User: A phenylalanine lies on a strand of the META domain-containing protein from an unclassified Sulfurovum, at a site rich in arginines. That protein is the target for a 67-residue minibinder.

Target: MLNKKSLIATLLVSLCTSSLSAQTKSVDLDDLHGNWHLRTMDGKDVRKARAILDFDAKNMKLNGFDGCNRMSSELKTNNETLKSTKLAATRMGCRQSIHSYVRKRLHRTVKEGFTVTEATQNGIEGILVKSSKHELFFKWMSS

Starting binder: DIERLFERIYGILYDPLGLPIERLDKLFERVKRRVRADRELYEKLMNAKDDDEIFFILYRHFIRNGQ

Structure prediction before any mutation:
């Protein structure tokens, strides 16, 4: 049961006059609000890195856990692209591991800018967060 | 059984690939103290469906809010 409400609308209209998509795959910013657990990164299972993105759509913040440290940032939007600015993280050590692998790439992804679409991987509904360099799949956790 | 829960939390926190040991000892002691004192938190952790949910509960209560 995906916590995402129906972002999909089905239209039964003529192909000649309906070049518009009957289904919208983009995710509204309000629908992102809440906590998402990173499950895969570039096709690799990284669930045990424990990374979490925490979208605060009301205050335009993107916070979370980067695999090693708590992080916080301001969320900016330009059309369908989102990005973090002023990204800060606590300074605990981060050993070379799946945690540091994820931290580096998660930081890169949110700082460089990303788009978000609905997706399903291995029967799990969630979101794909895509940047120029990385593709991350997250599962909804809660508000 | 609270001791089984603590063993499970220990396993989640002490992933040998991951988190800094020094902060983890303090975090784990805070988690144990809070769970002994907070029935609602204990029940939430006991009812978690998997380790991902357990870590998320710990994140919300101890990492996001309580450094």
């Amino acid at each position: 049961m995906l916590n995402k409400k129906s972002l999909i609308a089905t239209l039964l209209v003529s192909l000649c006059t309906s070049s518009l998509s009957a289904q919208t795959k983009s995710v509204d910013l309000d629908d992102l609000h809440g906590n998402w657990h990173l499950r895969t990164m570039d096709g690799k299972d990284v669930r045990k890195a424990r990374a979490i993105l925490d979208f605060d759509a009301k205050n335009m913040k993107l916070n979370g856990f980067d695999g090693c440290n708590r992080m916080s940032s301001e969320l900016k939007t330009n059309n369908e692209t989102l990005k973090s600015t002023k990204l800060a993280a606590t300074r605990m050590g981060c050993r070379q591991s799946i945690h540091s692998y994820v931290r580096k790439r998660l930081h890169r992804t949110v700082k460089e800018g990303f788009t978000v679409t609905e997706a399903t991987q291995n029967g799990i509904e969630g979101i794909l967060v895509k940047s120029s360099k990385h593709e991350l799949f997250f599962k909804w956790m809660s508000s | 059984d609270i001791e089984r829960l603590f063993e499970r939390i220990y396993g989640i926190l002490y992933d040998p690939l991951g988190l800094p040991i020094e902060r983890l000892d303090k975090l784990f002691e805070r988690v144990k103290r809070r769970v002994r004192a907070d029935r609602e938190l204990y029940e939430k952790l006991m009812n978690a469906k998997d380790d991902d949910e357990i870590f998320f509960i710990l994140y919300r209560h101890f990492i996001r809010n309580g450094q």

How should I read the comparisons?

Expert: Every structure and outcome here is computed, with no experimental confirmation. Each candidate is compared with the baseline, the best design so far, and its replacements carry forward only if it is superior.

User: What does F55Y/F56W do?

Expert: In the binder's fourth helix, Phe55 rests against target Arg50, Ile52 and Phe65, and Phe56 against target Asn35, Met141 and Ser142. The candidate is far inferior by the score. It has no reliable placement, so contacts cannot explain the loss or separate the replacements.

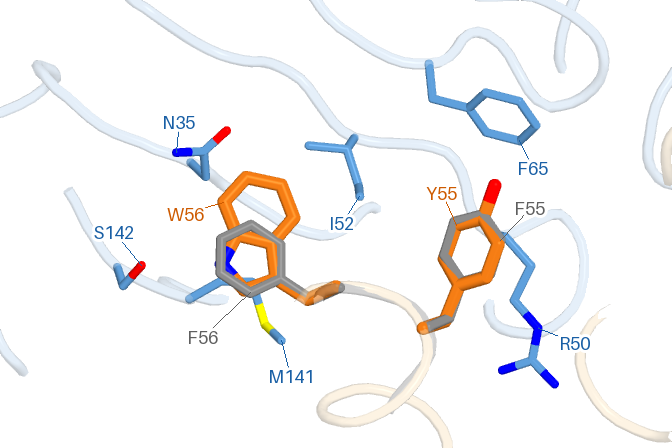
F55Y/F56W, with old side chains gray, new ones orange, and target Asn35, Arg50, Ile52, Phe65, Met141 and Ser142 blue. Each close-up shows one of several predicted models, with close polar atoms joined by dashes; only those that persist from model to model count as bonds in the text.

User: And G18V/I63F?

Expert: Binder loop residue Gly18 grazes target Arg95, Ser97 and His99, while helical Ile63 meets target Phe65. By the score, this pair is inferior. Val18 contacts target Gly93 and Arg95, and Phe63 makes a backbone hydrogen bond with target Arg70. The loop trades several contacts for others, perhaps because valine restricts a backbone that glycine leaves flexible.

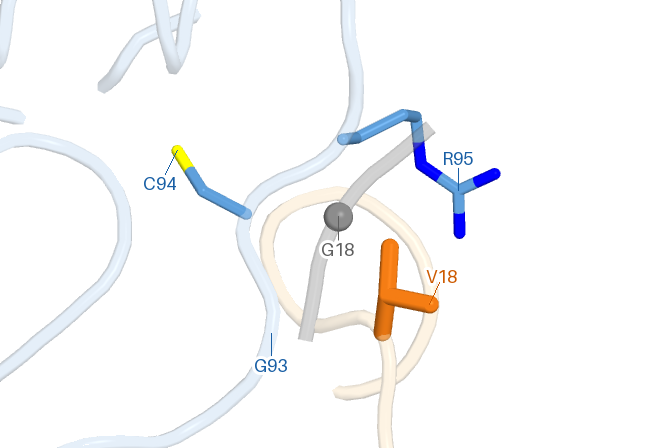
G18V beside target Gly93, Cys94 and Arg95.

User: How about D52V/R60Q?

Expert: On the fourth helix, binder Asp52 touches target His37 and forms salt bridges with Arg39, Arg47 and Arg50. Binder Arg60 hydrogen-bonds to target Ser142. The result is far inferior by the score, with no dependable pose. Removing a negative charge from among those arginines is a plausible cause, though R60Q may contribute.

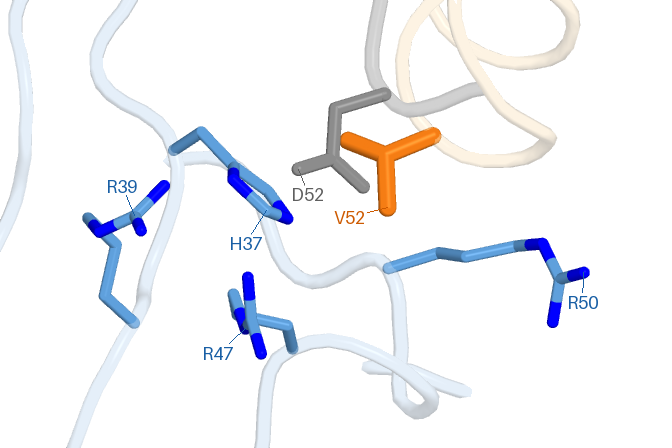
D52V with target His37, Arg39, Arg47 and Arg50.

User: What happens with L17R/R64K?

Expert: In the binder's loops, Leu17 has a backbone hydrogen bond with target Ser97, and Arg64 pairs with target Asp54. This candidate is superior by the score and becomes the baseline. Lys64 keeps the salt bridge and adds a backbone hydrogen bond with target Arg70. Arg17 makes one with target Arg95, despite their like charges. These bonds may outweigh the repulsion.

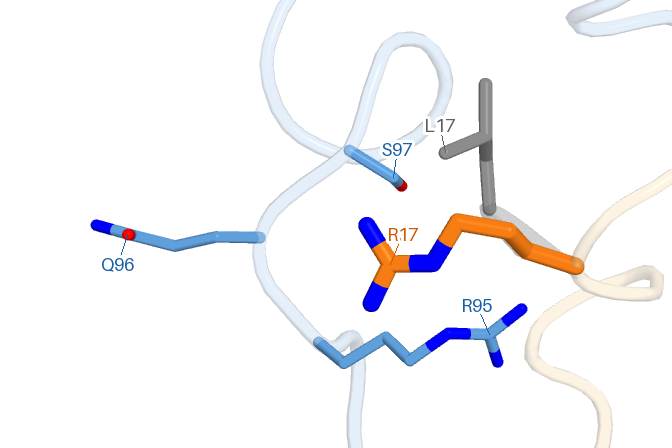
L17R near target Arg95, Gln96 and Ser97.

User: How does R17W/F56M fare?

Expert: Binder Arg17 bonds with target Arg95, and binder Phe56 still covers target Asn35, Met141 and Ser142. Replacing them proves inferior by the score. Trp17 lies against target Phe65, and Met56 reaches target Ile52 in place of Ser142. The baseline's backbone bonds from binder positions 17 and 64 disappear, which may cost more than the new packing returns.

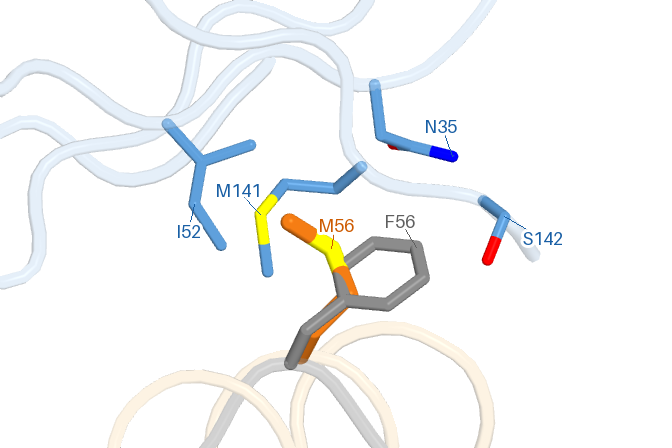
F56M among target Asn35, Ile52, Met141 and Ser142.

User: What about E22Y/D52Q?

Expert: Binder loop residue Glu22 leans on target Met92, and Asp52 faces the target's arginine cluster. The score marks this candidate as far inferior, and its placement is uncertain. Glutamine can hydrogen-bond but has no charge, suggesting that polarity is not enough here, although Tyr22 could share the blame.

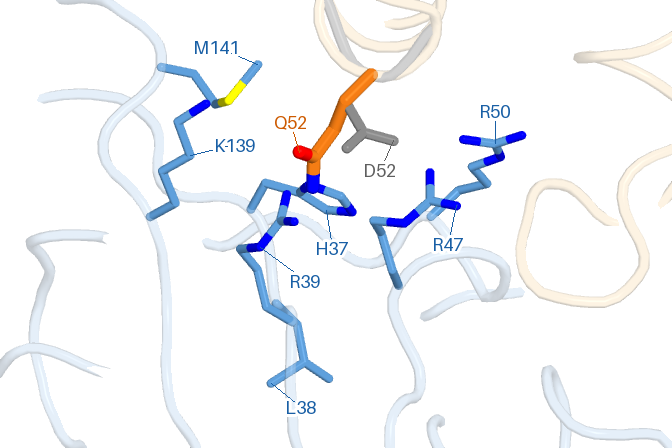
D52Q with target residues including His37, Arg39, Arg47 and Arg50.

User: And E22N/E53S?

Expert: Binder Glu22 contacts target Met92, while Glu53, in the fourth helix, only brushes target Met141. The pair comes out inferior by the score. Asn22 and Ser53 keep much the same contacts, which leaves the result unexplained. Losing two acids might matter beside so basic a site.

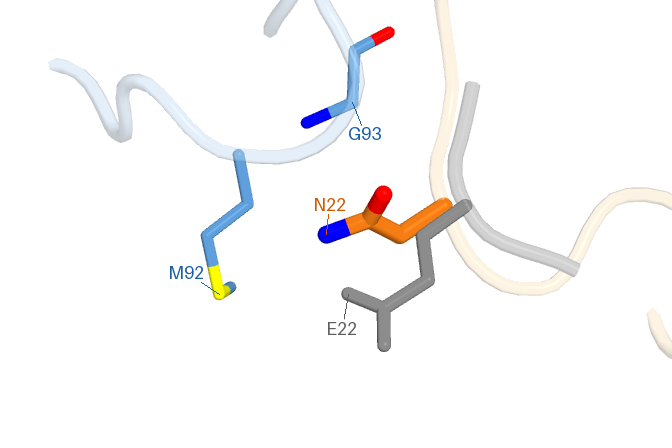
E22N beside target Met92 and Gly93.

User: What comes of G18D/E22L?

Expert: In this baseline, binder Gly18 has a backbone hydrogen bond with target Arg95, and Glu22 meets target Met92. This is inferior by the score. Asp18 forms a salt bridge with Arg95, but Leu22 finds no lasting partner, the binder shifts, and its Asp52 loses target Arg47. The new charge pair may come at the expense of a more useful one.

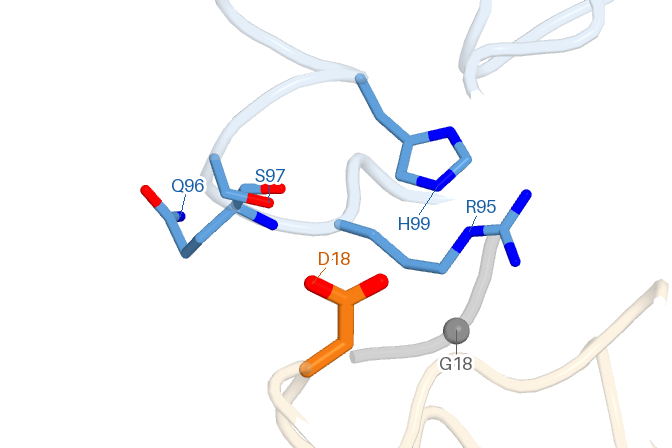
G18D with target Arg95, Gln96, Ser97 and His99.

User: How about P20Y/D50E?

Expert: Both are binder loop positions: Pro20 nestles against target Cys68, Cys94 and His99, and Asp50 skims target Lys139. By the score, the candidate is inferior. Tyr20 and Glu50 make only glancing contacts, and binder Asp52 loses its salt bridge to target Arg47. Proline's compact, rigid ring probably suits that patch better.

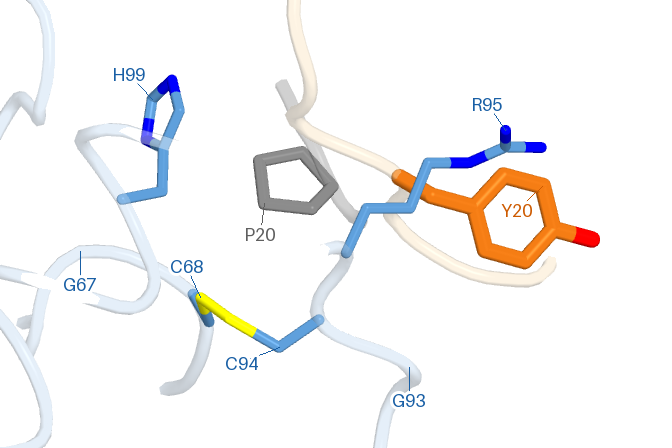
P20Y near target Cys68, Gly93, Cys94, Arg95 and His99.

User: What does I12W/D50W give?

Expert: Ile12, in the binder's first helix, just reaches target Arg50, and binder Asp50 lightly touches target Lys139. The double tryptophan is far inferior by the score. No trustworthy pose emerges, so crowding at the interface's edge is only a guess.

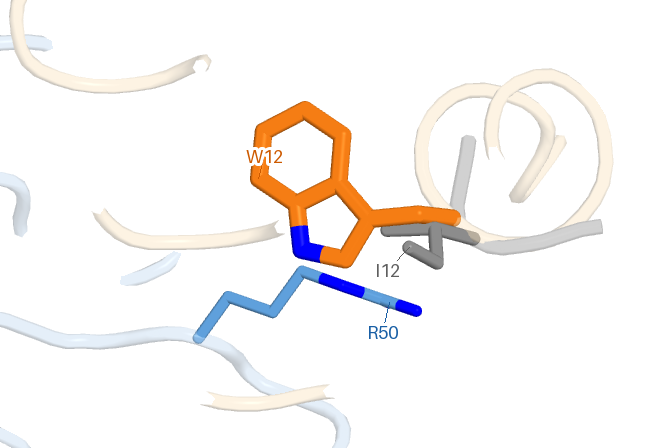
I12W beside target Arg50.

User: And P16D/F56V?

Expert: Binder loop residue Pro16 has no consistent target contact, while Phe56 sits on target Asn35, Met141 and Ser142. The combination is superior by the score, and both replacements carry forward. Asp16 merely grazes target Arg95, but Val56 fits against target Asn35, His37, Ile52 and Met141. Binder Asp50 also gains a salt bridge with target Lys139. A smaller side chain may let the helix settle better, though neither replacement is tested alone.

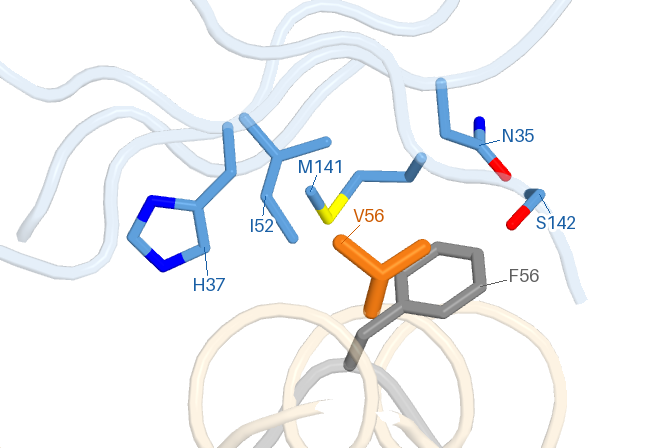
F56V among target Asn35, His37, Ile52, Met141 and Ser142.

User: What follows from D16F/D52A?

Expert: Binder Asp16 hardly engages target Arg95, whereas Asp52 bridges target Arg39, Arg47 and Arg50. This one is far inferior by the score. The binder moves, its Phe16 finds target Phe65, and Ala52 keeps only faint contacts. Three different neutral replacements of Asp52 now accompany large losses, which points to its charge, although each comes with a second change.

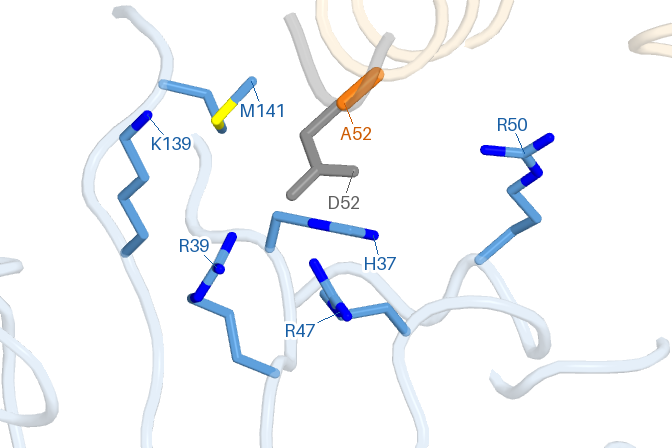
D52A with target His37, Arg39, Arg47, Arg50, Lys139 and Met141.

User: How does R17L/Q67N compare?

Expert: Binder Arg17 has its backbone bond with target Arg95, and the terminal Gln67 brushes target Arg70. The outcome is inferior by the score. Leu17 keeps that bond and meets target Arg50 and Phe65, while Asn67 has no stable contact. Binder Asp15 loses its salt bridge to target Lys48, and binder Gly18 its bond to Arg95, so the loop's rearrangement may be the cost.

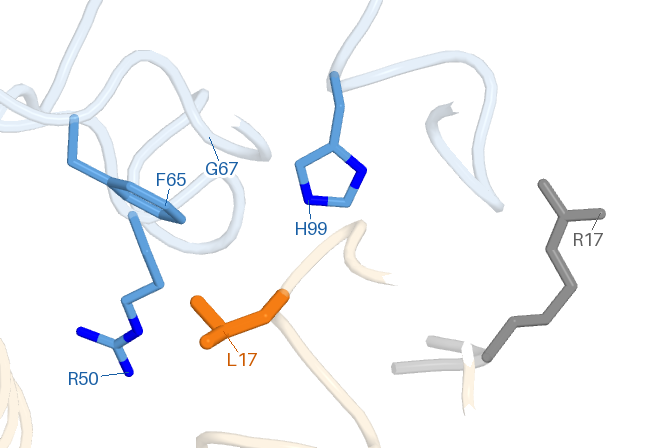
R17L near target Arg50, Phe65, Gly67 and His99.

User: What about F55W/R60K?

Expert: Binder Phe55 lies over target Arg50, Ile52 and Phe65, and Arg60 now hydrogen-bonds to target Asn35. Superior by the score, this candidate takes over as the baseline. Trp55 retains the packing and adds a hydrogen bond to the backbone of Arg50, something an indole NH can offer and a phenyl ring cannot. Lys60 touches Asn35 and bonds to target Ser142 and the backbone of Ser143. Either replacement's new bonds could explain the gain.

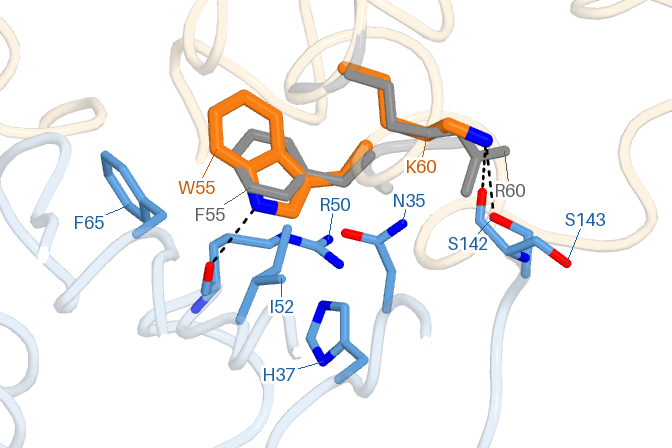
F55W/R60K with target Asn35, Arg50, Ile52, Phe65, Ser142 and Ser143.

User: And D1G/R36Y?

Expert: Neither Asp1, at the binder's tip, nor Arg36, in its second helix, holds any regular contact with the target. The score rates the pair inferior. The new residues stay out of contact too, yet binder Arg17 and Gly18 lose their bonds to target Arg95. An indirect effect on the fold is possible, but local contacts offer no explanation.

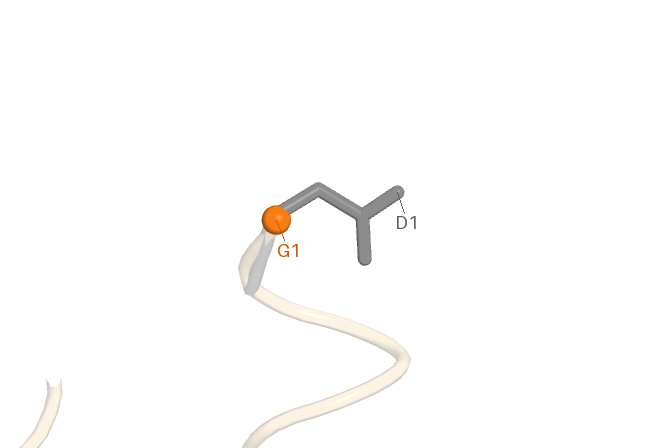
D1G, with no target residue near enough to draw.

User: What does I21V/I63A do?

Expert: Binder loop residue Ile21 presses on target Phe65, and Ile63 now rests on target Arg70. Trimming both is inferior by the score. Val21 loses its contact, Ala63 scarcely reaches Arg70, and the pose shifts, with binder Arg17 and Gly18 releasing target Arg95. The isoleucines' length seems to help seat the binder.

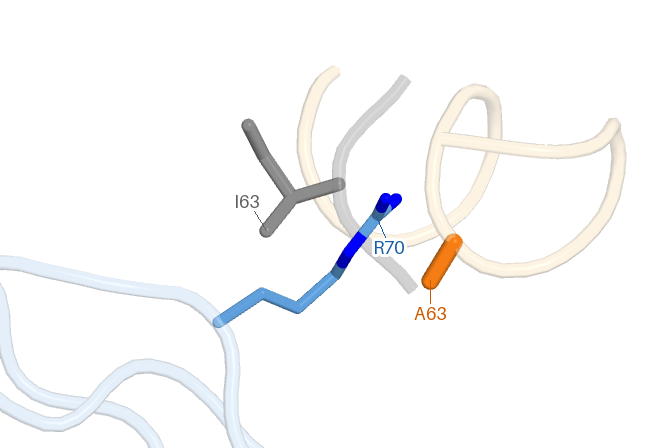
I63A beside target Arg70.

User: How about R4A/V56H?

Expert: Arg4, in the binder's first helix, has no settled target partner, while Val56 contacts target Asn35, Ile52 and Met141. By the score, this is far inferior. His56 keeps Asn35 and Met141 but misses Ile52, and binder Asp52 and Lys60 lose packing as well. A larger, polar ring probably seats the helix poorly, though an effect of R4A cannot be excluded.

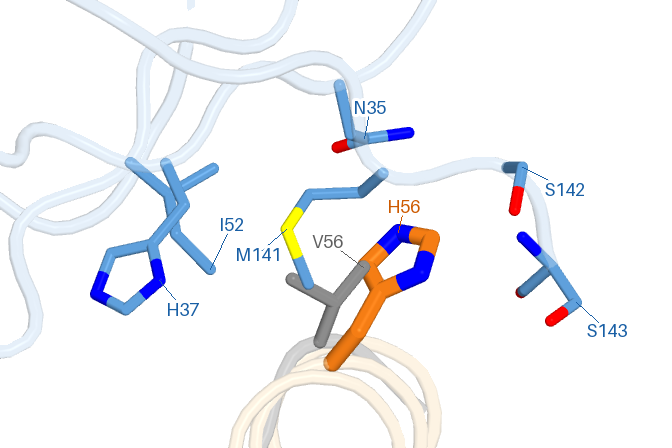
V56H among target Asn35, His37, Ile52, Met141, Ser142 and Ser143.

User: Which design is best overall?

Expert: The one carrying L17R/R64K, P16D/F56V and F55W/R60K. It is far superior to the start by the score, and its interface is confidently predicted.

Final binder: DIERLFERIYGILYDDRGLPIERLDKLFERVKRRVRADRELYEKLMNAKDDDEIWVILYKHFIKNGQ

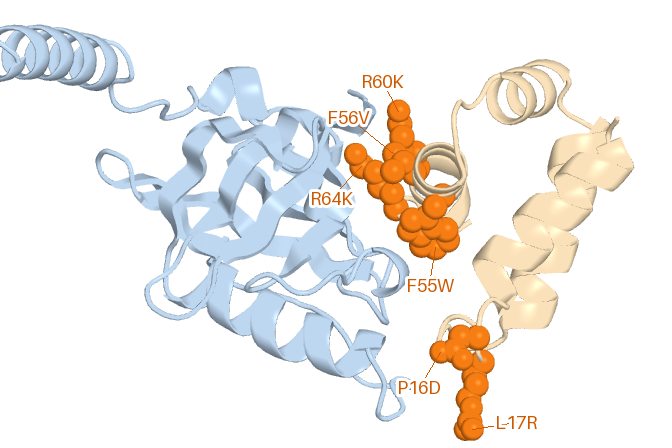
The final complex, with the target pale blue, the binder pale orange and side chains that differ from the start as orange spheres.

User: So what does this target want from a binder?

Expert: The predictions favor a helix with aspartate at binder position 52, facing target Arg39, Arg47 and Arg50. Along it they favor tryptophan at 55, for packing plus a hydrogen bond, and a small hydrophobic residue at 56, against target Ile52 and Met141. Binder Tyr59, never replaced, covers target Ile52 and Phe65 and hydrogen-bonds to Asp54 and Gly64. Lysines suit 60 and 64, reaching the target's C-terminal serines and Asp54 respectively, and isoleucine suits 63, against target Arg70.

In the binder's loops, the favored design pairs Asp15 and Asp50 with target Lys48 and Lys139, uses Arg17 and Gly18 for backbone bonds with target Arg95, and keeps Leu19, Pro20 and Ile21 for nonpolar packing.

Since the replacements all come in pairs, these preferences are inferences. The predictions weigh most against neutralizing binder position 52, putting tryptophan or histidine at 56, and adding tryptophans at 12 and 50 together. They also disfavor replacing binder Gly18, Pro20 or Glu22, or shortening Ile21 and Ile63.